# A minibinder against a Methylobacterium DUF4031 protein

A tryptophan, sharing a loop with an arginine and a serine, was the most distinctive residue of this site on the DUF4031 domain-containing protein from Methylobacterium. The structures and binding effects described here were all predicted, and none was measured.

Target sequence: MSCYVDQAAFPFGRMIMCHLWADSLEELLAMVDRIGVERKWIQGHPTLSQPRFRRASWVHFDIAKCKRAAAIEAGALETDRYGAAYFDAQQRGRPAMVKRIEAKRRAAGQPADGIVRAAQGALI

The 66-residue starting binder: MLKVTDDMFDEAFIQGVNYDFSFDEILEISENPELKRMFVEAFLIYGSSKKLFQKAFREILKKLKQ

Here is the predicted structure of the unmutated complex.
Amino acid sequence: MSCYVDQAAFPFGRMIMCHLWADSLEELLAMVDRIGVERKWIQGHPTLSQPRFRRASWVHFDIAKCKRAAAIEAGALETDRYGAAYFDAQQRGRPAMVKRIEAKRRAAGQPADGIVRAAQGALI
Amino acid sequence: MLKVTDDMFDEAFIQGVNYDFSFDEILEISENPELKRMFVEAFLIYGSSKKLFQKAFREILKKLKQ
Repeated sequence: MSCYVDQAAFPFGRMIMCHLWADSLEELLAMVDRIGVERKWIQGHPTLSQPRFRRASWVHFDIAKCKRAAAIEAGALETDRYGAAYFDAQQRGRPAMVKRIEAKRRAAGQPADGIVRAAQGALI
Repeated sequence: MLKVTDDMFDEAFIQGVNYDFSFDEILEISENPELKRMFVEAFLIYGSSKKLFQKAFREILKKLKQ
């Protein structure tokens, strides 16, 4: 079971943010404790999230670029730009979308699971 | 009239997800062909701007809720 980060993709004020999520809540909370992100910022959880964040479509954190790097060092897997949508399609049982995302990845020479692996990049 | 392909919708959906739009709201829009087309068009015009795409998305949601 793993934690995941996507690409640093969206601005929030002066920061560039990405998503952090996991296969289980336990793994997600352990990761944020380790990288110094407060648990209270969890989105999409029915009881742990603050009221303004409870209605998010999925259980995740928005984290800054520096925390993204810390998460990767702590073992989070980097995903491509499809990472969140792919996870959602799997969770909701939408196999046609899963297959289309995998085809987009294949066409771009990327792994079907969208996980970025250091051995392919070589220049860490 | 724009004919919406699965690929066009997928790209619009992925960008909406990445901008933290509600997955359930996008999927609900996609059940109505006119609103789905409007969502894809909004993506093609505004998809590189979170602010503009989000504004267009909210306008489409108003039509769904009426």

Each variant carried replacements in the binder and was compared with the working design, the best one up to that point.

## Helix 1 and the target's helices

I14→E replaced a helix 1 isoleucine that packed against target Y82. Predicted engagement of the target fell sharply, and no reliable pose emerged. A carboxylate probably suited this nonpolar contact poorly, since burying a charge costs it its water.

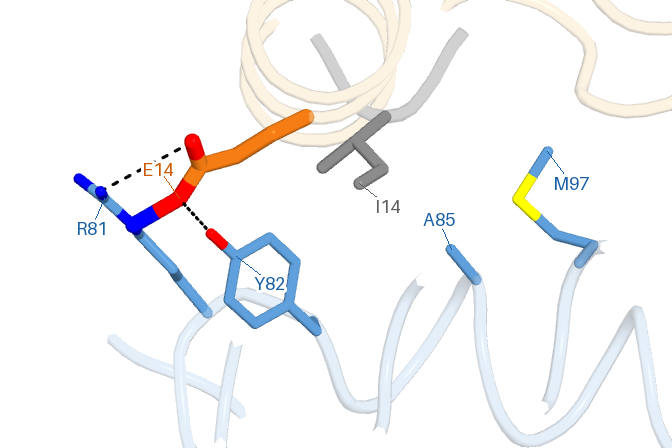
I14→E near target Y82, A85 and M97, with the old side chain gray, the new one orange and target residues blue. Here and below, any dashes link polar atoms that lie close in one sampled model; the description keeps to bonds found in a majority of the models.

D6→I and I14→F came together in helix 1, where D6 had packed and formed a salt bridge with target R100, and I14 had met Y82. Against the working design, the pair was computed to be far worse. Its placement was uncertain. The lost charge or the bulky ring could have been responsible.

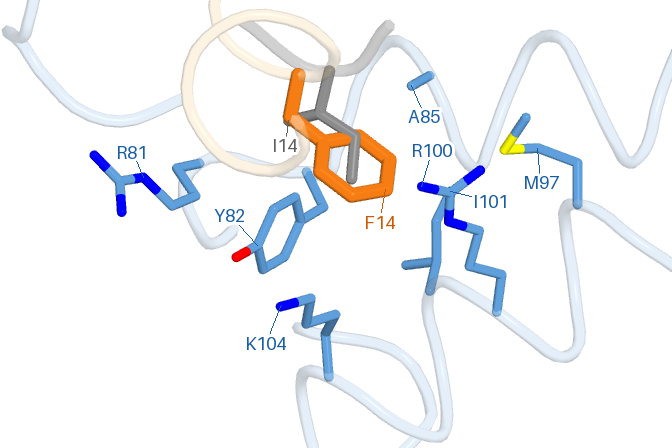
I14→F among target Y82, A85, M97 and K104.

D6→Q changed that same R100 partner alone. The interface was predicted to bind better, and the replacement was kept. Q6 still packed on R100 without the salt bridge, while binder D24 gained a backbone hydrogen bond with target S57 and binder K50 reached target F10 and P11. These distant gains suggested that the binder had settled differently.

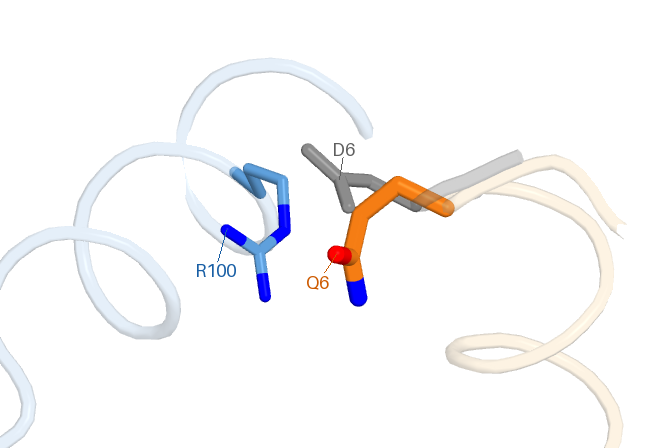
D6→Q beside target R100.

## From helix 1 through the loop to helix 2

Q6→M was paired with D20→F. Q6 had rested on target R100, while loop residue D20 had packed on target F10 and hydrogen-bonded to H19, close to the like-charged D62. The model suggested much lower affinity, with no dependable pose. Phenylalanine removed a possible repulsion but also the hydrogen bond, although its effect could not be separated from methionine's.

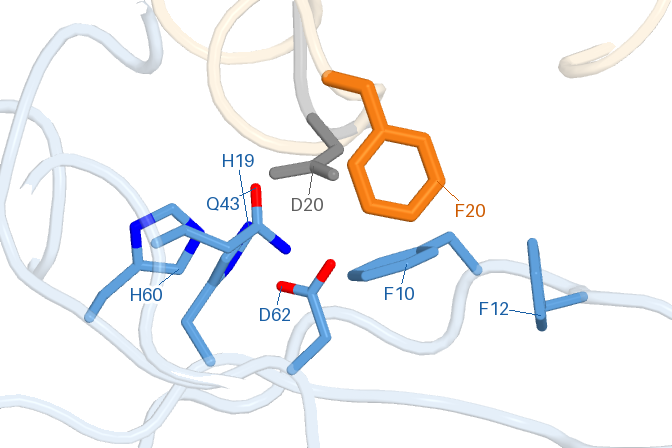
D20→F near target F10, H19, H60 and D62, with the variant laid onto the earlier design's pose.

D10→E and L27→F altered helices 1 and 2. D10 had packed on target M97 and R100, forming a salt bridge with the latter, and L27 had lain against R94. Modelled engagement waned greatly. E10 touched target K104 instead, F27 met R94 and M97, and binder K50 lost its hold on F10 and P11. The longer acid may have been unable to keep aspartate's geometry with R100.

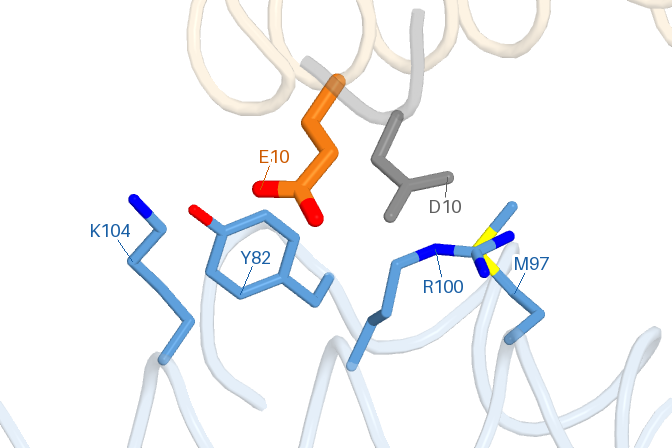
D10→E near target M97, R100 and K104.

Q6→D and D20→V revisited the binder's contacts with target R100 and with F10 and H19, respectively. This variant came out far below the working design in the prediction and could not be placed with confidence. Because D6 had been compatible with the starting pose, suspicion fell on valine, whose side chain cannot hydrogen-bond.

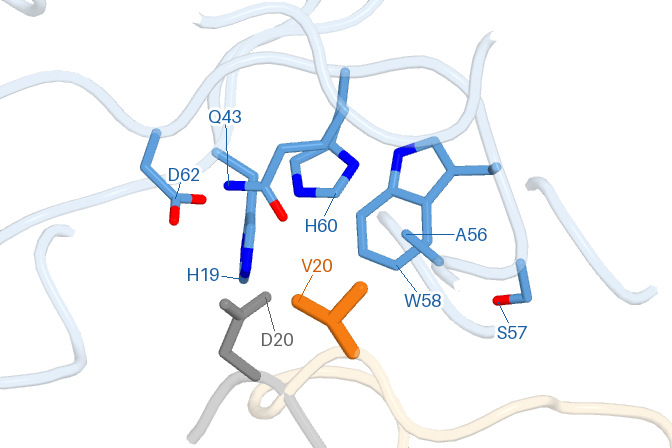
D20→V near target H19, H60 and D62.

E11→V and Y19→H both lay in helix 1. E11 had formed salt bridges with target R81 and K104, and Y19 had packed on F10. The interface was expected to bind far worse, and its arrangement was unresolved. Leaving those basic residues without their acid was a plausible cause, though the smaller, more polar ring may have contributed.

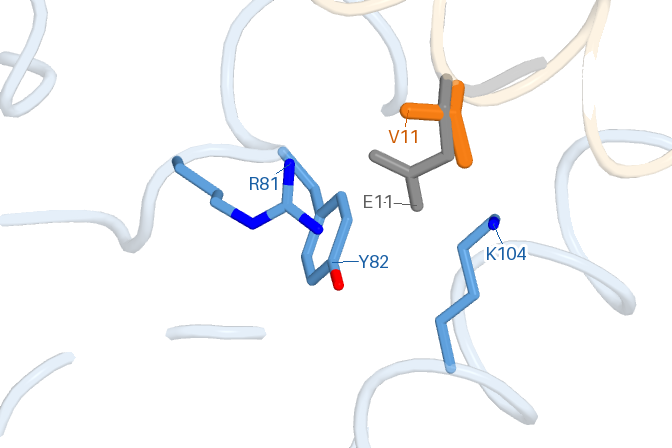
E11→V near target R81, Y82 and K104, with the variant laid onto the earlier design's pose.

Q6→W put a large ring where glutamine had touched target R100. The model left affinity far lower than before. W6 still packed on R100, but binder K50 no longer packed on target F10. Touching the arginine was evidently insufficient, and the bulk may have shifted the binder.

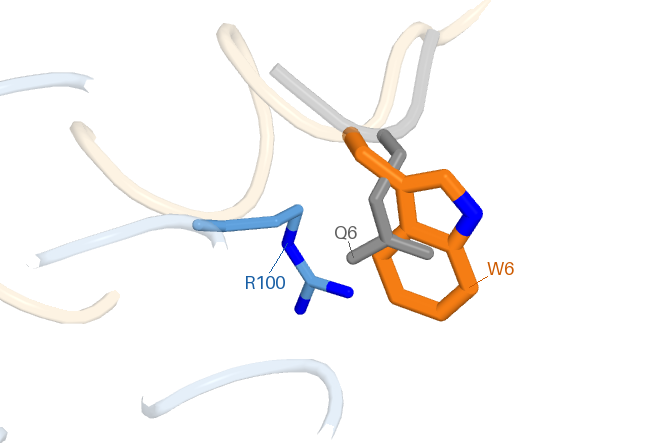
Q6→W beside target R100.

D7→Q and L27→V replaced a helix 1 salt bridge to target K104 and a helix 2 contact with R94. Predicted engagement dropped steeply, leaving no trustworthy pose. Either the missing charge or valine's shorter reach could have mattered. The working design still carried only D6→Q.

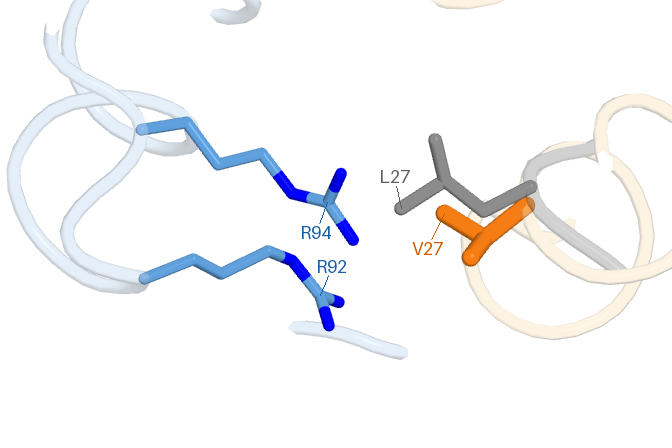
L27→V near target R92 and R94, with the variant laid onto the earlier design's pose.

## The target's loops and the surrounding binder surface

S22→N changed a loop serine that hydrogen-bonded to target S57, and R58→Y changed a helix 4 arginine with no lasting target contact. The pair was computed to be better than the working design, and both were carried forward. N22 hydrogen-bonded to the backbone of target R55, while Y58 packed on and hydrogen-bonded to that arginine. Binder E25 gained a salt bridge to R55 and V17 reached target A85, although D24 lost its bond with S57. Surrounding R55 with compatible partners probably helped, but neither replacement was tested alone.

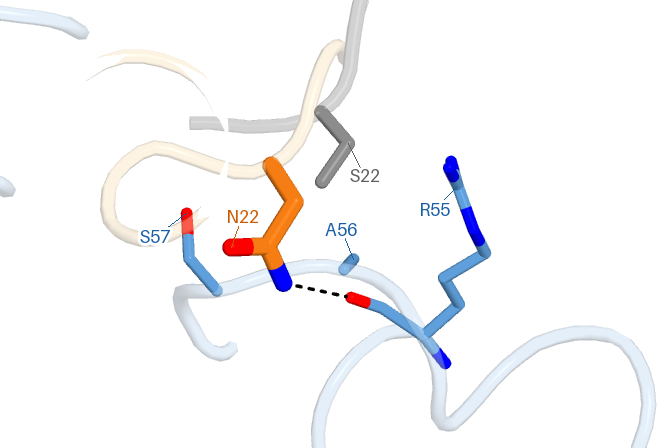
S22→N beside target R55, A56 and S57.

F23→M replaced a helix 2 ring that packed on target D88, A89, R92 and R94, at a position with a backbone hydrogen bond to S57. The interface was predicted to bind better, so M23 stayed. It preserved that bond and packed on target W58 and D88. Binder I14 gained target M97, while the V17–A85 and E25–R55 contacts lapsed. A flexible side chain perhaps fitted between loop and helix more easily than a rigid ring.

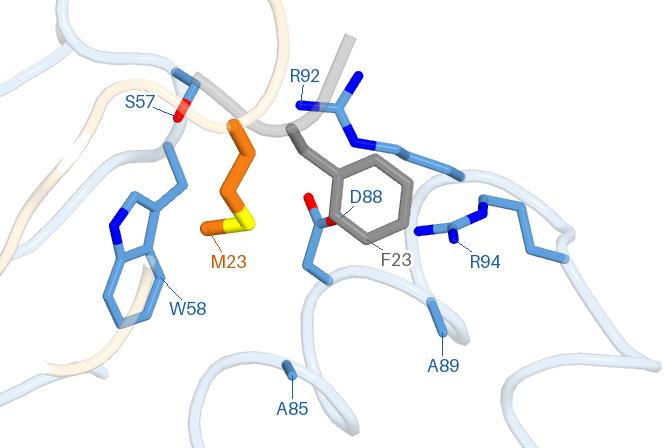
F23→M among target S57, W58, D88, A89, R92 and R94.

Y19→F removed the hydroxyl from a helix 1 residue that by then only grazed target F10. The model left affinity about where it was, and Y19 was retained. F19 packed on F10, so the hydroxyl seemed to matter little.

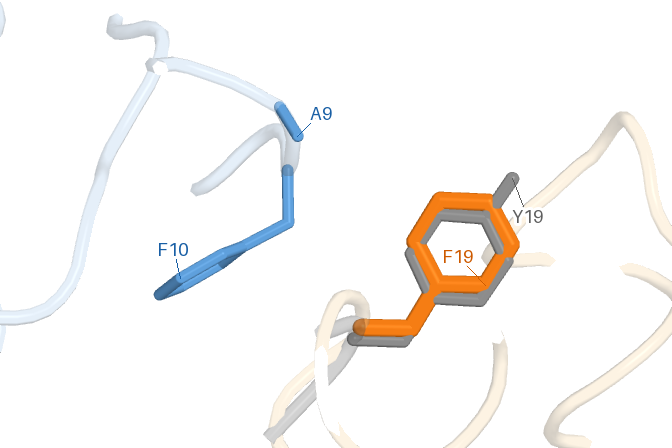
Y19→F beside target A9 and F10.

F43→H changed a helix 3 residue that made no consistent contact with the target. Predicted engagement persisted essentially unchanged, and the replacement was not adopted. H43 made no consistent contact either, which likely explained the indifference.

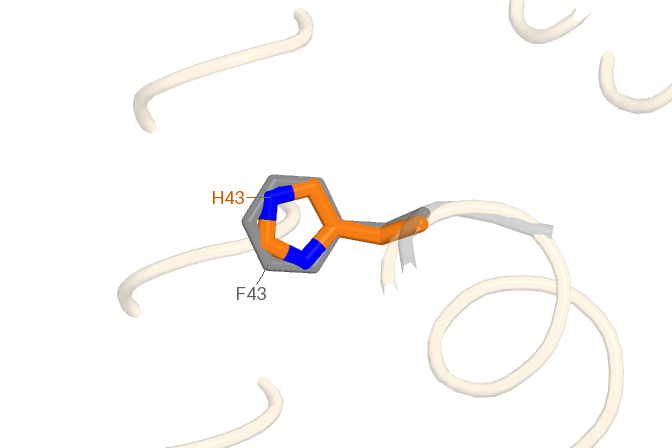
F43→H, with no target residue close enough to be drawn.

Q6→D and N22→S restored starting residues at the binder's contacts with target R100 and the R55 backbone. The computed result was worse than the working design. D6 held no stable contact, and S22 merely brushed R55 and S57. Binder D10 gained a salt bridge to target K104 as E11 lost one, and packing shifted around A85 and M97. The result supported keeping Q6 and N22 without dividing the credit.

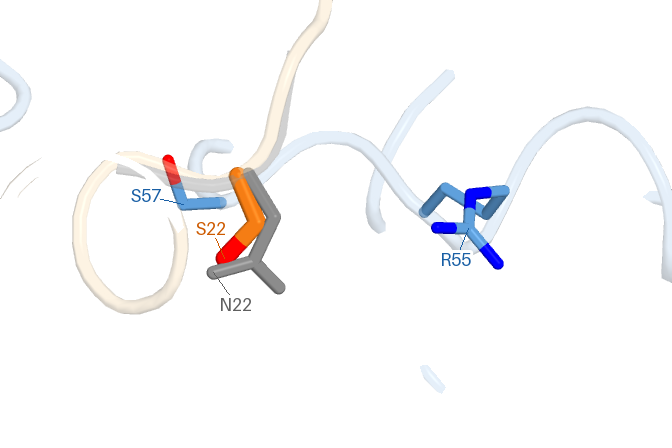
N22→S near target R55 and S57, with the old binder laid onto the new pose.

## Beside the target's M97 and S57

F13→V shrank a helix 1 residue packed on target A85 and M97, while L27→F enlarged the helix 2 residue against R94. The interface was expected to bind better, and both joined the working design. V13 kept M97, and F27 spanned R94 and M97. Binder I14 and V17 reached target A85, and V17 also met W58, although the D20–F10, M23–W58 and K50–P11 contacts were lost. The smaller residue may have made room for the new ring and its neighbors. F27 had fared badly alongside E10, so its value may have depended on context.

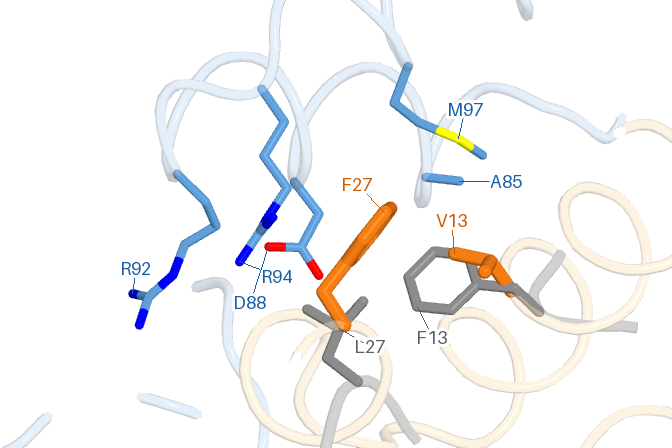
F13→V and L27→F near target A85, R94 and M97.

F21→M replaced a loop residue that scarcely touched target S57. The model suggested about the same affinity, and F21 remained. M21 was equally peripheral, and the loss of binder Y58's hydrogen bond to target R55 had no evident cost.

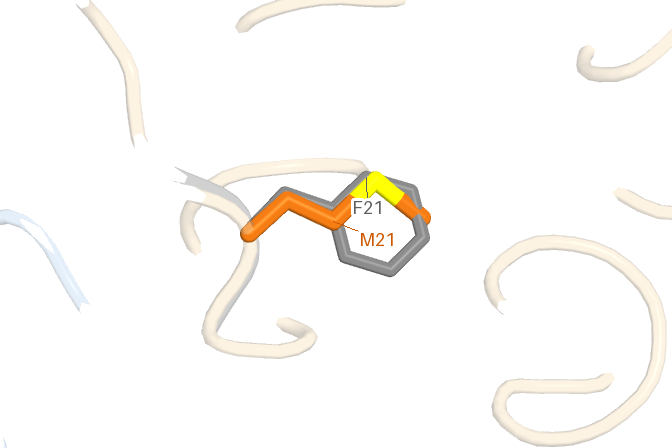
F21→M, with no target residue close enough to be drawn.

## The whole interface

The best design combined D6→Q, F13→V, S22→N, F23→M, L27→F and R58→Y. It was predicted to bind far better than the start, with a confidently modelled interface.

Its sequence: MLKVTQDMFDEAVIQGVNYDFNMDEIFEISENPELKRMFVEAFLIYGSSKKLFQKAFYEILKKLKQ

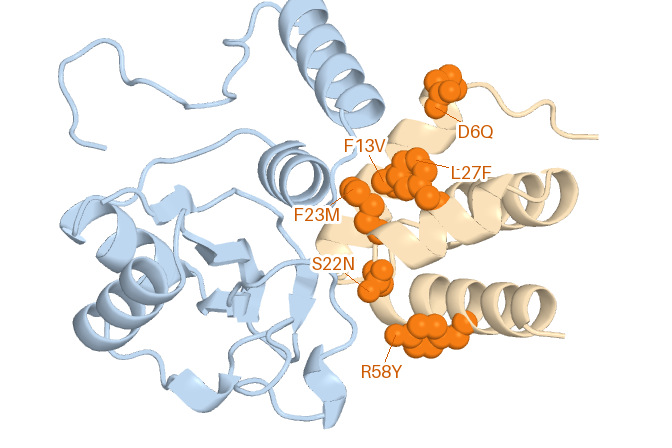
The final complex, with the target pale blue, the binder pale orange and side chains that differ from the start as orange spheres.

The predictions favored a nonpolar center, with binder V13, I14, V17, M23 and F27 covering target W58, Y82, A85, M97 and their neighbors. Acids met the basic rim: binder D7, D10 and E11 paired with target R81, R100 and K104, and D24 with R92 and R94. Target R55 was served by the binder's N22 amide, E25 carboxylate and Y58 ring. Glutamine was preferred at binder position 6, and the small, polar D20 hydrogen-bonded to target H60 despite the nearby D62.

The clearest things to avoid were a negative charge at binder position 14 and tryptophan at 6. Variants that neutralized D7 or E11, lengthened D10 or made position 20 nonpolar were also strongly disfavored in the predictions, though each carried a second replacement. Binder positions 19, 21 and 43 tolerated phenylalanine, methionine and histidine, respectively, with no clear predicted gain.